Target, putative phosphatase YcdX: MKILADTHTHCIASGHAYSTIQENIRAAAEKGLEFIALTDHAPAMKNTTSHAYFANLHVIDDALFGVRVLKGVELNITDFDGNIDLDEQLLSKLDISIASLHIPCIAPGTERENTRACIGAMENPWVDILGHPGDPRYPLDYEEIFNAARRTGTLLEINNASLVPGGFRAGSDENIKRILRMAMKEDAPVVVGSDAHFYTGIGDIYYVERLMEEVGFPDELVLNTNPESLLCALKRNKGEKRDENPLL

Starting minibinder: MSAVEQAEEMVERLGSRMSREDADQLFSEMRDADRNGDPAFGARTFVRFHEKFAESDADWLLLIPAI

Every structure and effect on binding below is a computed prediction, not a measurement.

## Mutant 1: A40L, I64K

A40L with I64K ranks far worse than the starting design. In helix 3, the binder's Ala40 originally sits against target Arg137 and Pro139, while Ile64 in helix 4 meets target His16. The mutant has no reliable pose, so crowding by leucine and an unwelcome lysine charge are only possible causes.

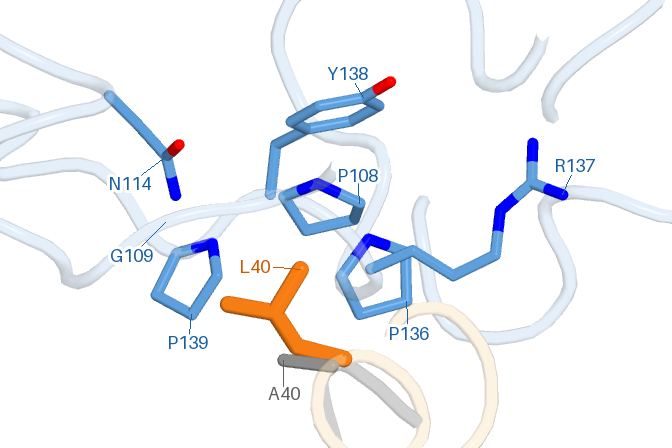
A40L overlaid on the earlier pose near target Arg137 and Pro139, with the old side chain gray, the new one orange and target residues blue. Here and below, any dashes link polar atoms that lie close in one sampled model; the text goes by what most predictions agree on, which may be fewer bonds.

## Mutant 2: D57P

D57P scores below the starting design. Neither side chain at this helix 4 position keeps contact with the target. Proline lacks a backbone NH and may disturb the helix that presents the binder's Trp60 and Leu63.

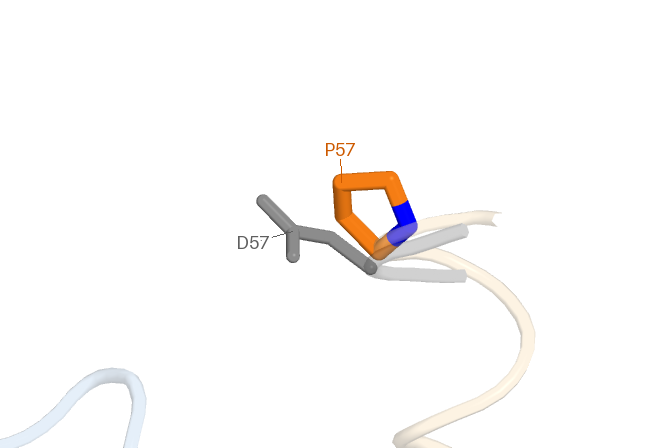
D57P, with no target residue near enough to draw.

## Mutant 3: W60F

W60F is a poorer predicted binder. The binder's Trp60 lies against target Lys46; phenylalanine keeps that contact and adds target Pro104. The contacts therefore leave the decline unexplained.

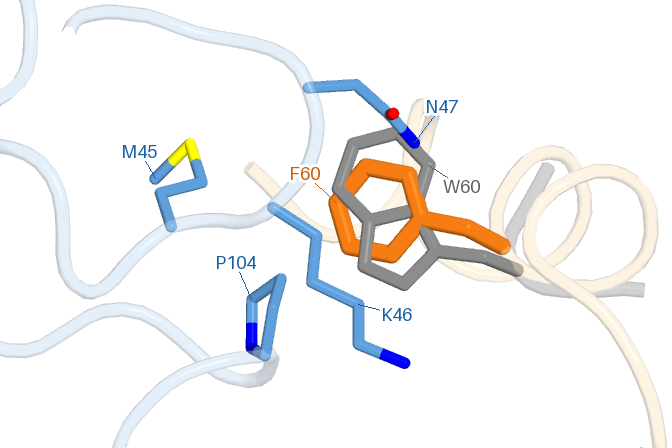
W60F with target Met45, Lys46, Asn47 and Pro104.

## Mutant 4: P39Y, I64S

P39Y with I64S is inferior by the score. Tyrosine keeps the helix 3 proline's contacts with target Pro136 and Arg137 and also reaches Ala170. Serine gives up target His16 and only grazes Phe168. Elsewhere, the binder's Trp60 gains target Pro104 while its Val47 loses target Ala107. Reduced nonpolar packing may matter, but either change could be responsible.

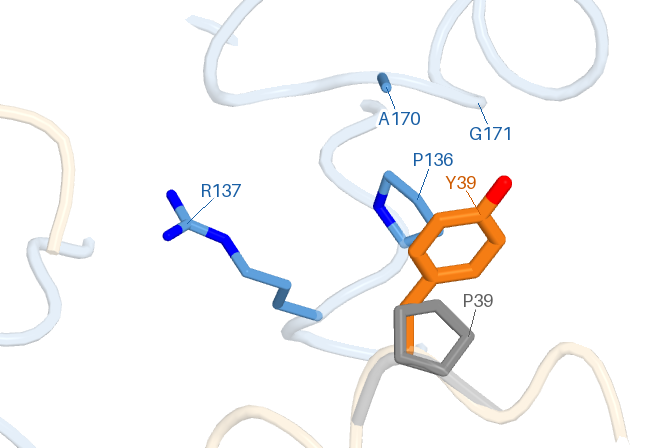
P39Y with target Pro136, Arg137, Ala170 and Gly171.

## Mutant 5: P39I, R44F

With P39I and R44F, the design ranks far worse. In the current lead, Arg44 of helix 3 rests on target Pro108 and hydrogen bonds to the backbone of target Gly109. Phenylalanine cannot make that bond, and isoleucine reshapes the surface facing target Pro136. No dependable pose emerges to show which matters.

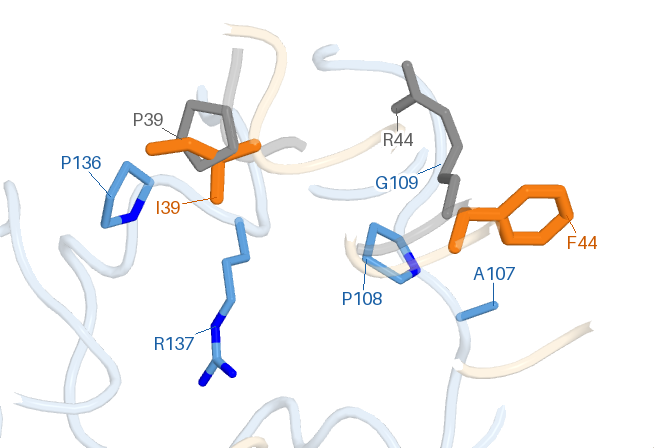
P39I and R44F with target Pro108, Gly109, Pro136 and Arg137.

## Mutant 6: I67Y

I67Y scores below the current lead. The binder's C-terminal Ile67 nestles against target Met45 and Pro104, and its backbone hydrogen bonds to target Arg169. A long, rigid ring may fit poorly here, though the mutant's placement is too uncertain to tell.

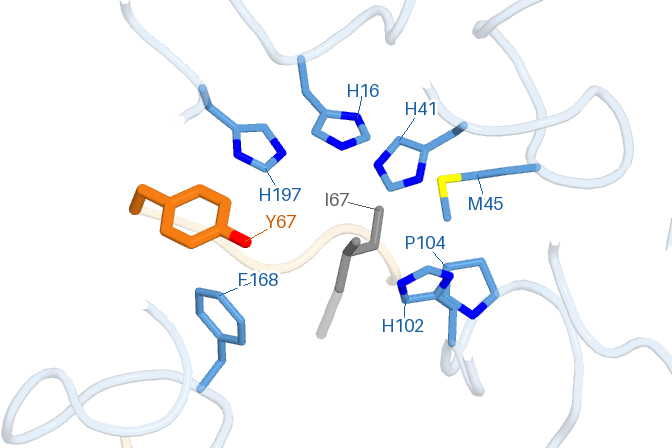
I67Y overlaid on the earlier pose near target His16, Met45 and Pro104.

## Mutant 7: A43V, R44K

A43V plus R44K makes a far poorer predicted binder, again without a trustworthy pose. The binder's Ala43 normally fits against target Pro108 and Arg137, where branched valine may be too wide. Lysine preserves the charge at 44 but lacks arginine's reach and hydrogen-bonding geometry.

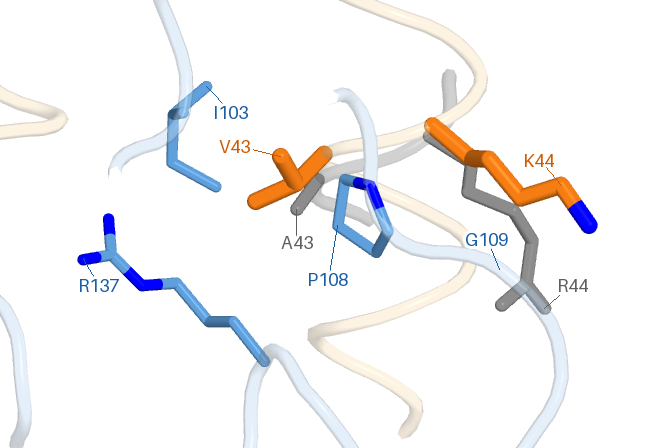
A43V and R44K with target Ile103, Pro108, Gly109 and Arg137.

## Mutant 8: R44F, I67Y

R44F with I67Y is far inferior by the score, and its pose is unresolved. I67Y alone costs less, suggesting that phenylalanine at 44, unable to bond to target Gly109, adds to the penalty.

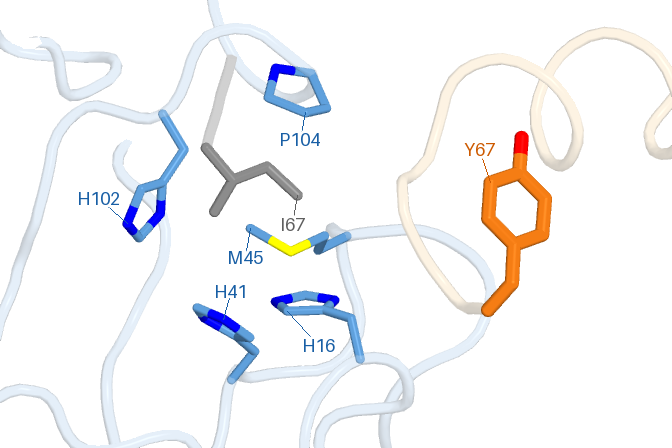
I67Y overlaid on the earlier pose near target Met45, His102 and Pro104.

## Mutant 9: A40S

A40S ranks about level with the current lead. Serine retains alanine's contacts with target Arg137 and Pro139, and its hydroxyl bonds to the Arg137 backbone. The binder's Arg44 meanwhile loses its bond to target Gly109, so the two effects may cancel. The change is not kept.

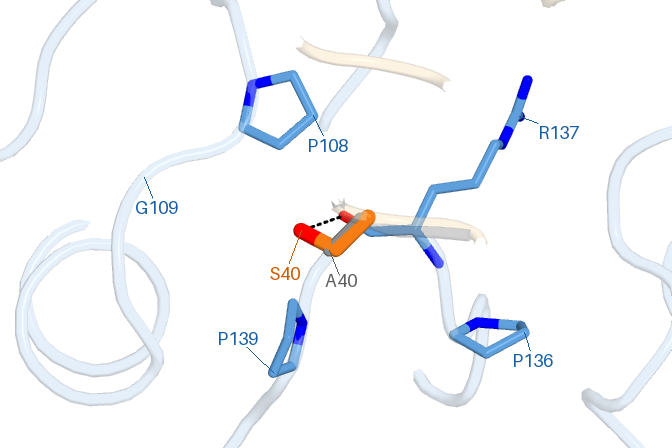
A40S with target Pro136, Arg137 and Pro139.

## Mutant 10: M1I, I67D

M1I with I67D scores about the same as the current lead. Where the binder's N-terminal Met1 only brushes target Gly166, isoleucine forms a backbone-to-backbone hydrogen bond with it and touches target Phe168, as the binder's Gln6 now does too. Charged Asp67 holds none of Ile67's contacts. Gains at one end may offset losses at the other, and the starting design stays.

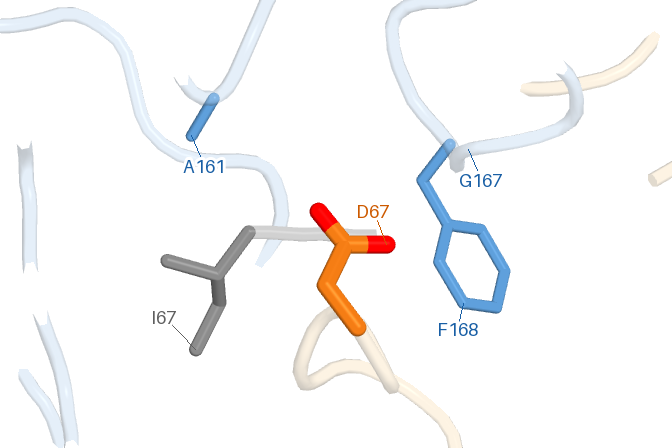
I67D, with the old binder overlaid on the new pose, near target Ala161, Gly167 and Phe168.

## Mutant 11: I64V, A66R

I64V with A66R ranks better and becomes the current lead. The shorter valine still meets target His16. Arg66, in helix 4, keeps alanine's contact with target Ile103 and its backbone bond to target Arg137, and extends to target Phe168. The binder's Gln6 also gains Phe168 and its Ile67 gains target His102, while its Ala43 leaves target Pro108. Covering the aromatic ring of Phe168 may help, but neither change is tested alone.

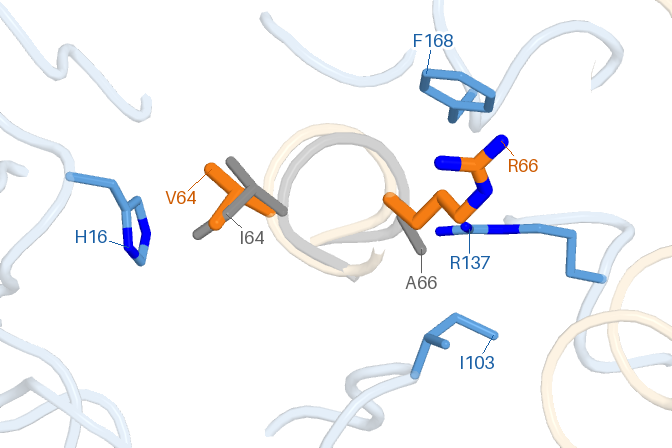
A66R and I64V with target His16, Ile103, Arg137 and Phe168.

## Mutant 12: V47E, L63A

V47E with L63A scores far below the current lead and cannot be placed reliably. In the lead, Val47 of helix 3 lightly touches target Ile103 and Ala107, and Leu63 of helix 4 covers target Pro104. Putting a charge beside this nonpolar patch while shrinking its cover plausibly undermines the interface.

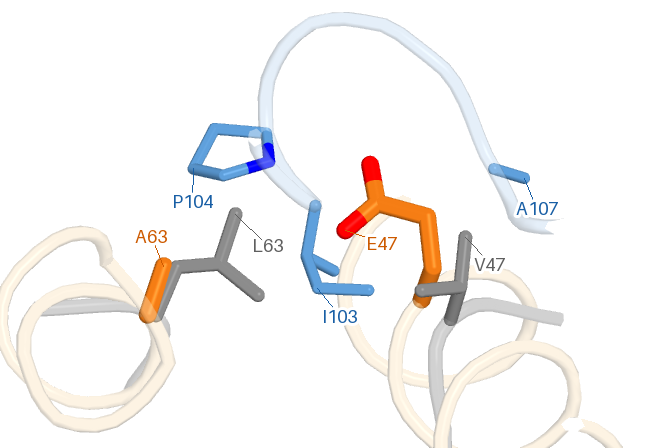
V47E and L63A with target Ile103, Pro104 and Ala107.

## Mutant 13: L63Y

L63Y is a far better predicted binder and takes over as the current lead. Leucine touches only target Pro104, whereas tyrosine spans Ile103 and Pro104; aromatic rings often pack well against proline. The binder's Pro39, Ala43 and Trp60 gain target Arg137, Pro108 and Met45, respectively. Its Met1 and Gln6 release target Phe168, and its Val64 releases target His16. The ring appears to seat both helices more snugly around this patch.

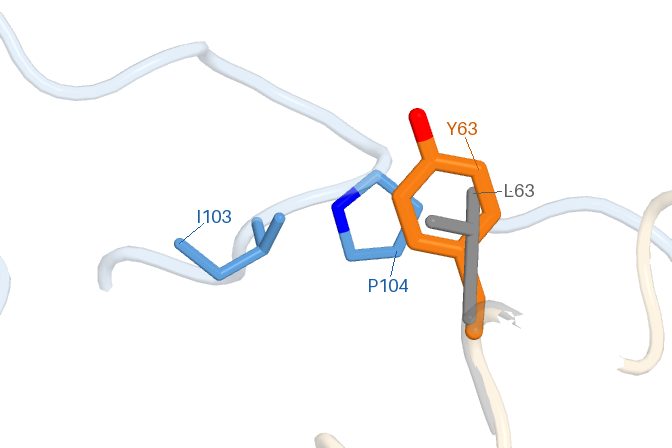
L63Y with target Ile103 and Pro104.

## Mutant 14: F41A, R66L

F41A with R66L is superior by the score, and both changes enter the current lead. Position 41 in helix 3 has no consistent target contact before or after. Arg66 by now holds only its backbone bond to target Arg137, which leucine retains. The contacts do not account for the gain; removing a positive charge near Arg137 or altering the binder's own packing might.

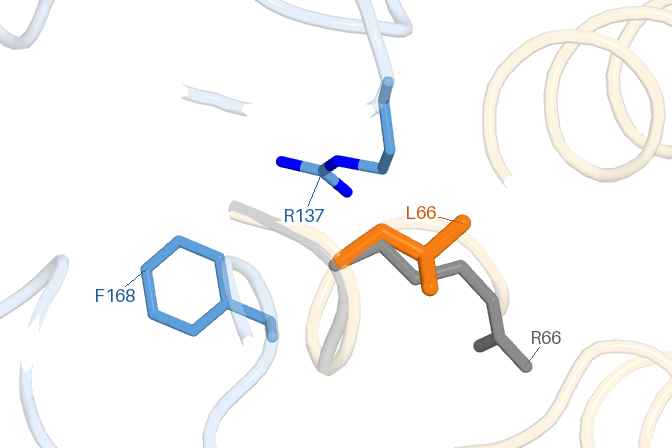
R66L with target Arg137 and Phe168.

## Mutant 15: W60F

W60F in this newer background ranks about the same as the current lead. Phenylalanine keeps target Lys46 and Pro104 but loses Met45. The smaller ring seems adequate here, although it scores lower in the starting design. Trp60 stays.

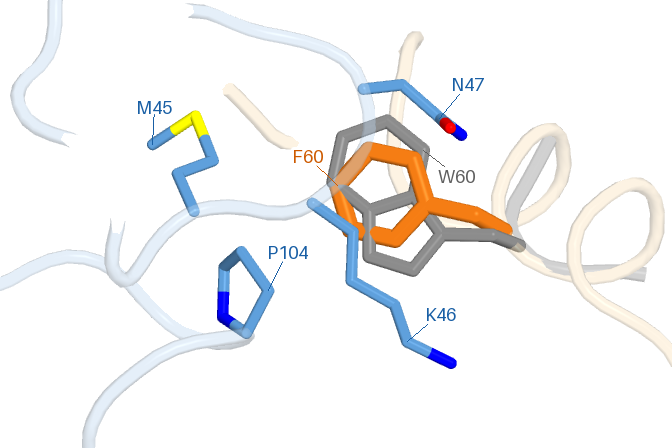
W60F with target Met45, Lys46, Asn47 and Pro104.

## Mutant 16: V47A, I67T

V47A with I67T ranks far worse. Alanine scarcely reaches target Ala107, which valine packs against. Of Ile67's contacts with target His16, Met45 and Pro104, the smaller, more polar threonine keeps only Pro104. The binder's Ala43 picks up target Ile103, but thinner nonpolar packing at either changed site probably outweighs that.

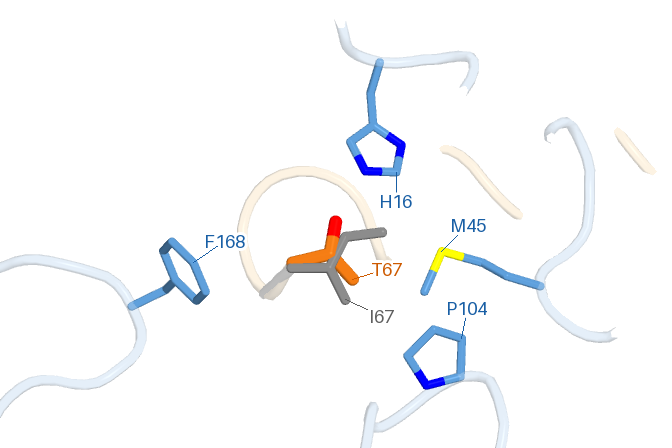
I67T with target His16, Met45, Pro104 and Phe168.

## Mutant 17: R44M

R44M is far inferior by the score. Methionine still lies on target Pro108 but cannot donate a hydrogen bond to the Gly109 backbone. This single change suggests that arginine's polar tip matters, consistent with the poor showing of mutants carrying phenylalanine or lysine here.

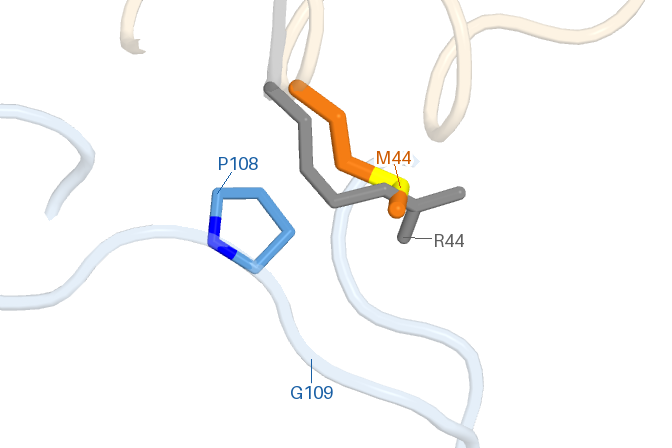
R44M with target Pro108 and Gly109.

## Final design

Mutant 14 is the best overall, carrying F41A, L63Y, I64V and A66L relative to the start. It ranks far better than the starting design and has a confidently predicted interface.

Final sequence: MSAVEQAEEMVERLGSRMSREDADQLFSEMRDADRNGDPAAGARTFVRFHEKFAESDADWLLYVPLI

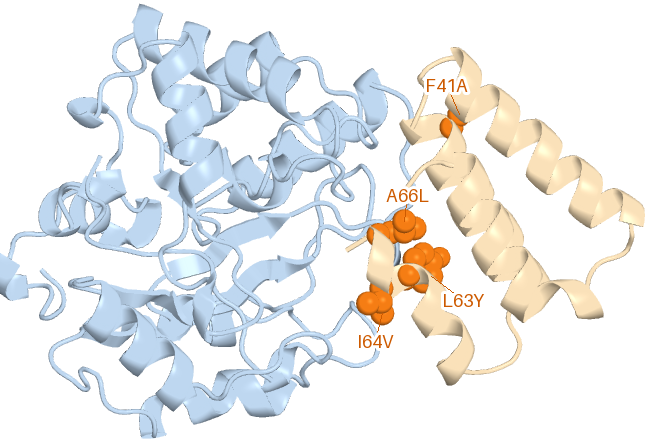
The final complex, with the target pale blue, the binder pale orange and side chains that differ from the start as orange spheres.

## What the target wants

The predictions favor nonpolar cover from binder helix 4 and the C-terminus: tyrosine at 63 over target Ile103 and Pro104, an aromatic ring at 60 against target Lys46, and isoleucine at 67 against target His16, Met45 and Pro104. Position 66 bonds to target Arg137 through its backbone, which works with several side chains.

In binder helix 3, they favor Arg44 reaching the target's Gly109 backbone, Val47 on target Ala107, and compact residues at 39, 40 and 43 along target Pro108, Pro136, Arg137 and Pro139. Serine is tolerated at 40.

Single changes argue against losing Arg44's polar tip, placing proline at 57 or putting tyrosine at 67. Paired changes warn, less certainly, against enlarging 39, 40 or 43, putting a polar residue at 64, charging or shrinking 47, and shrinking 63.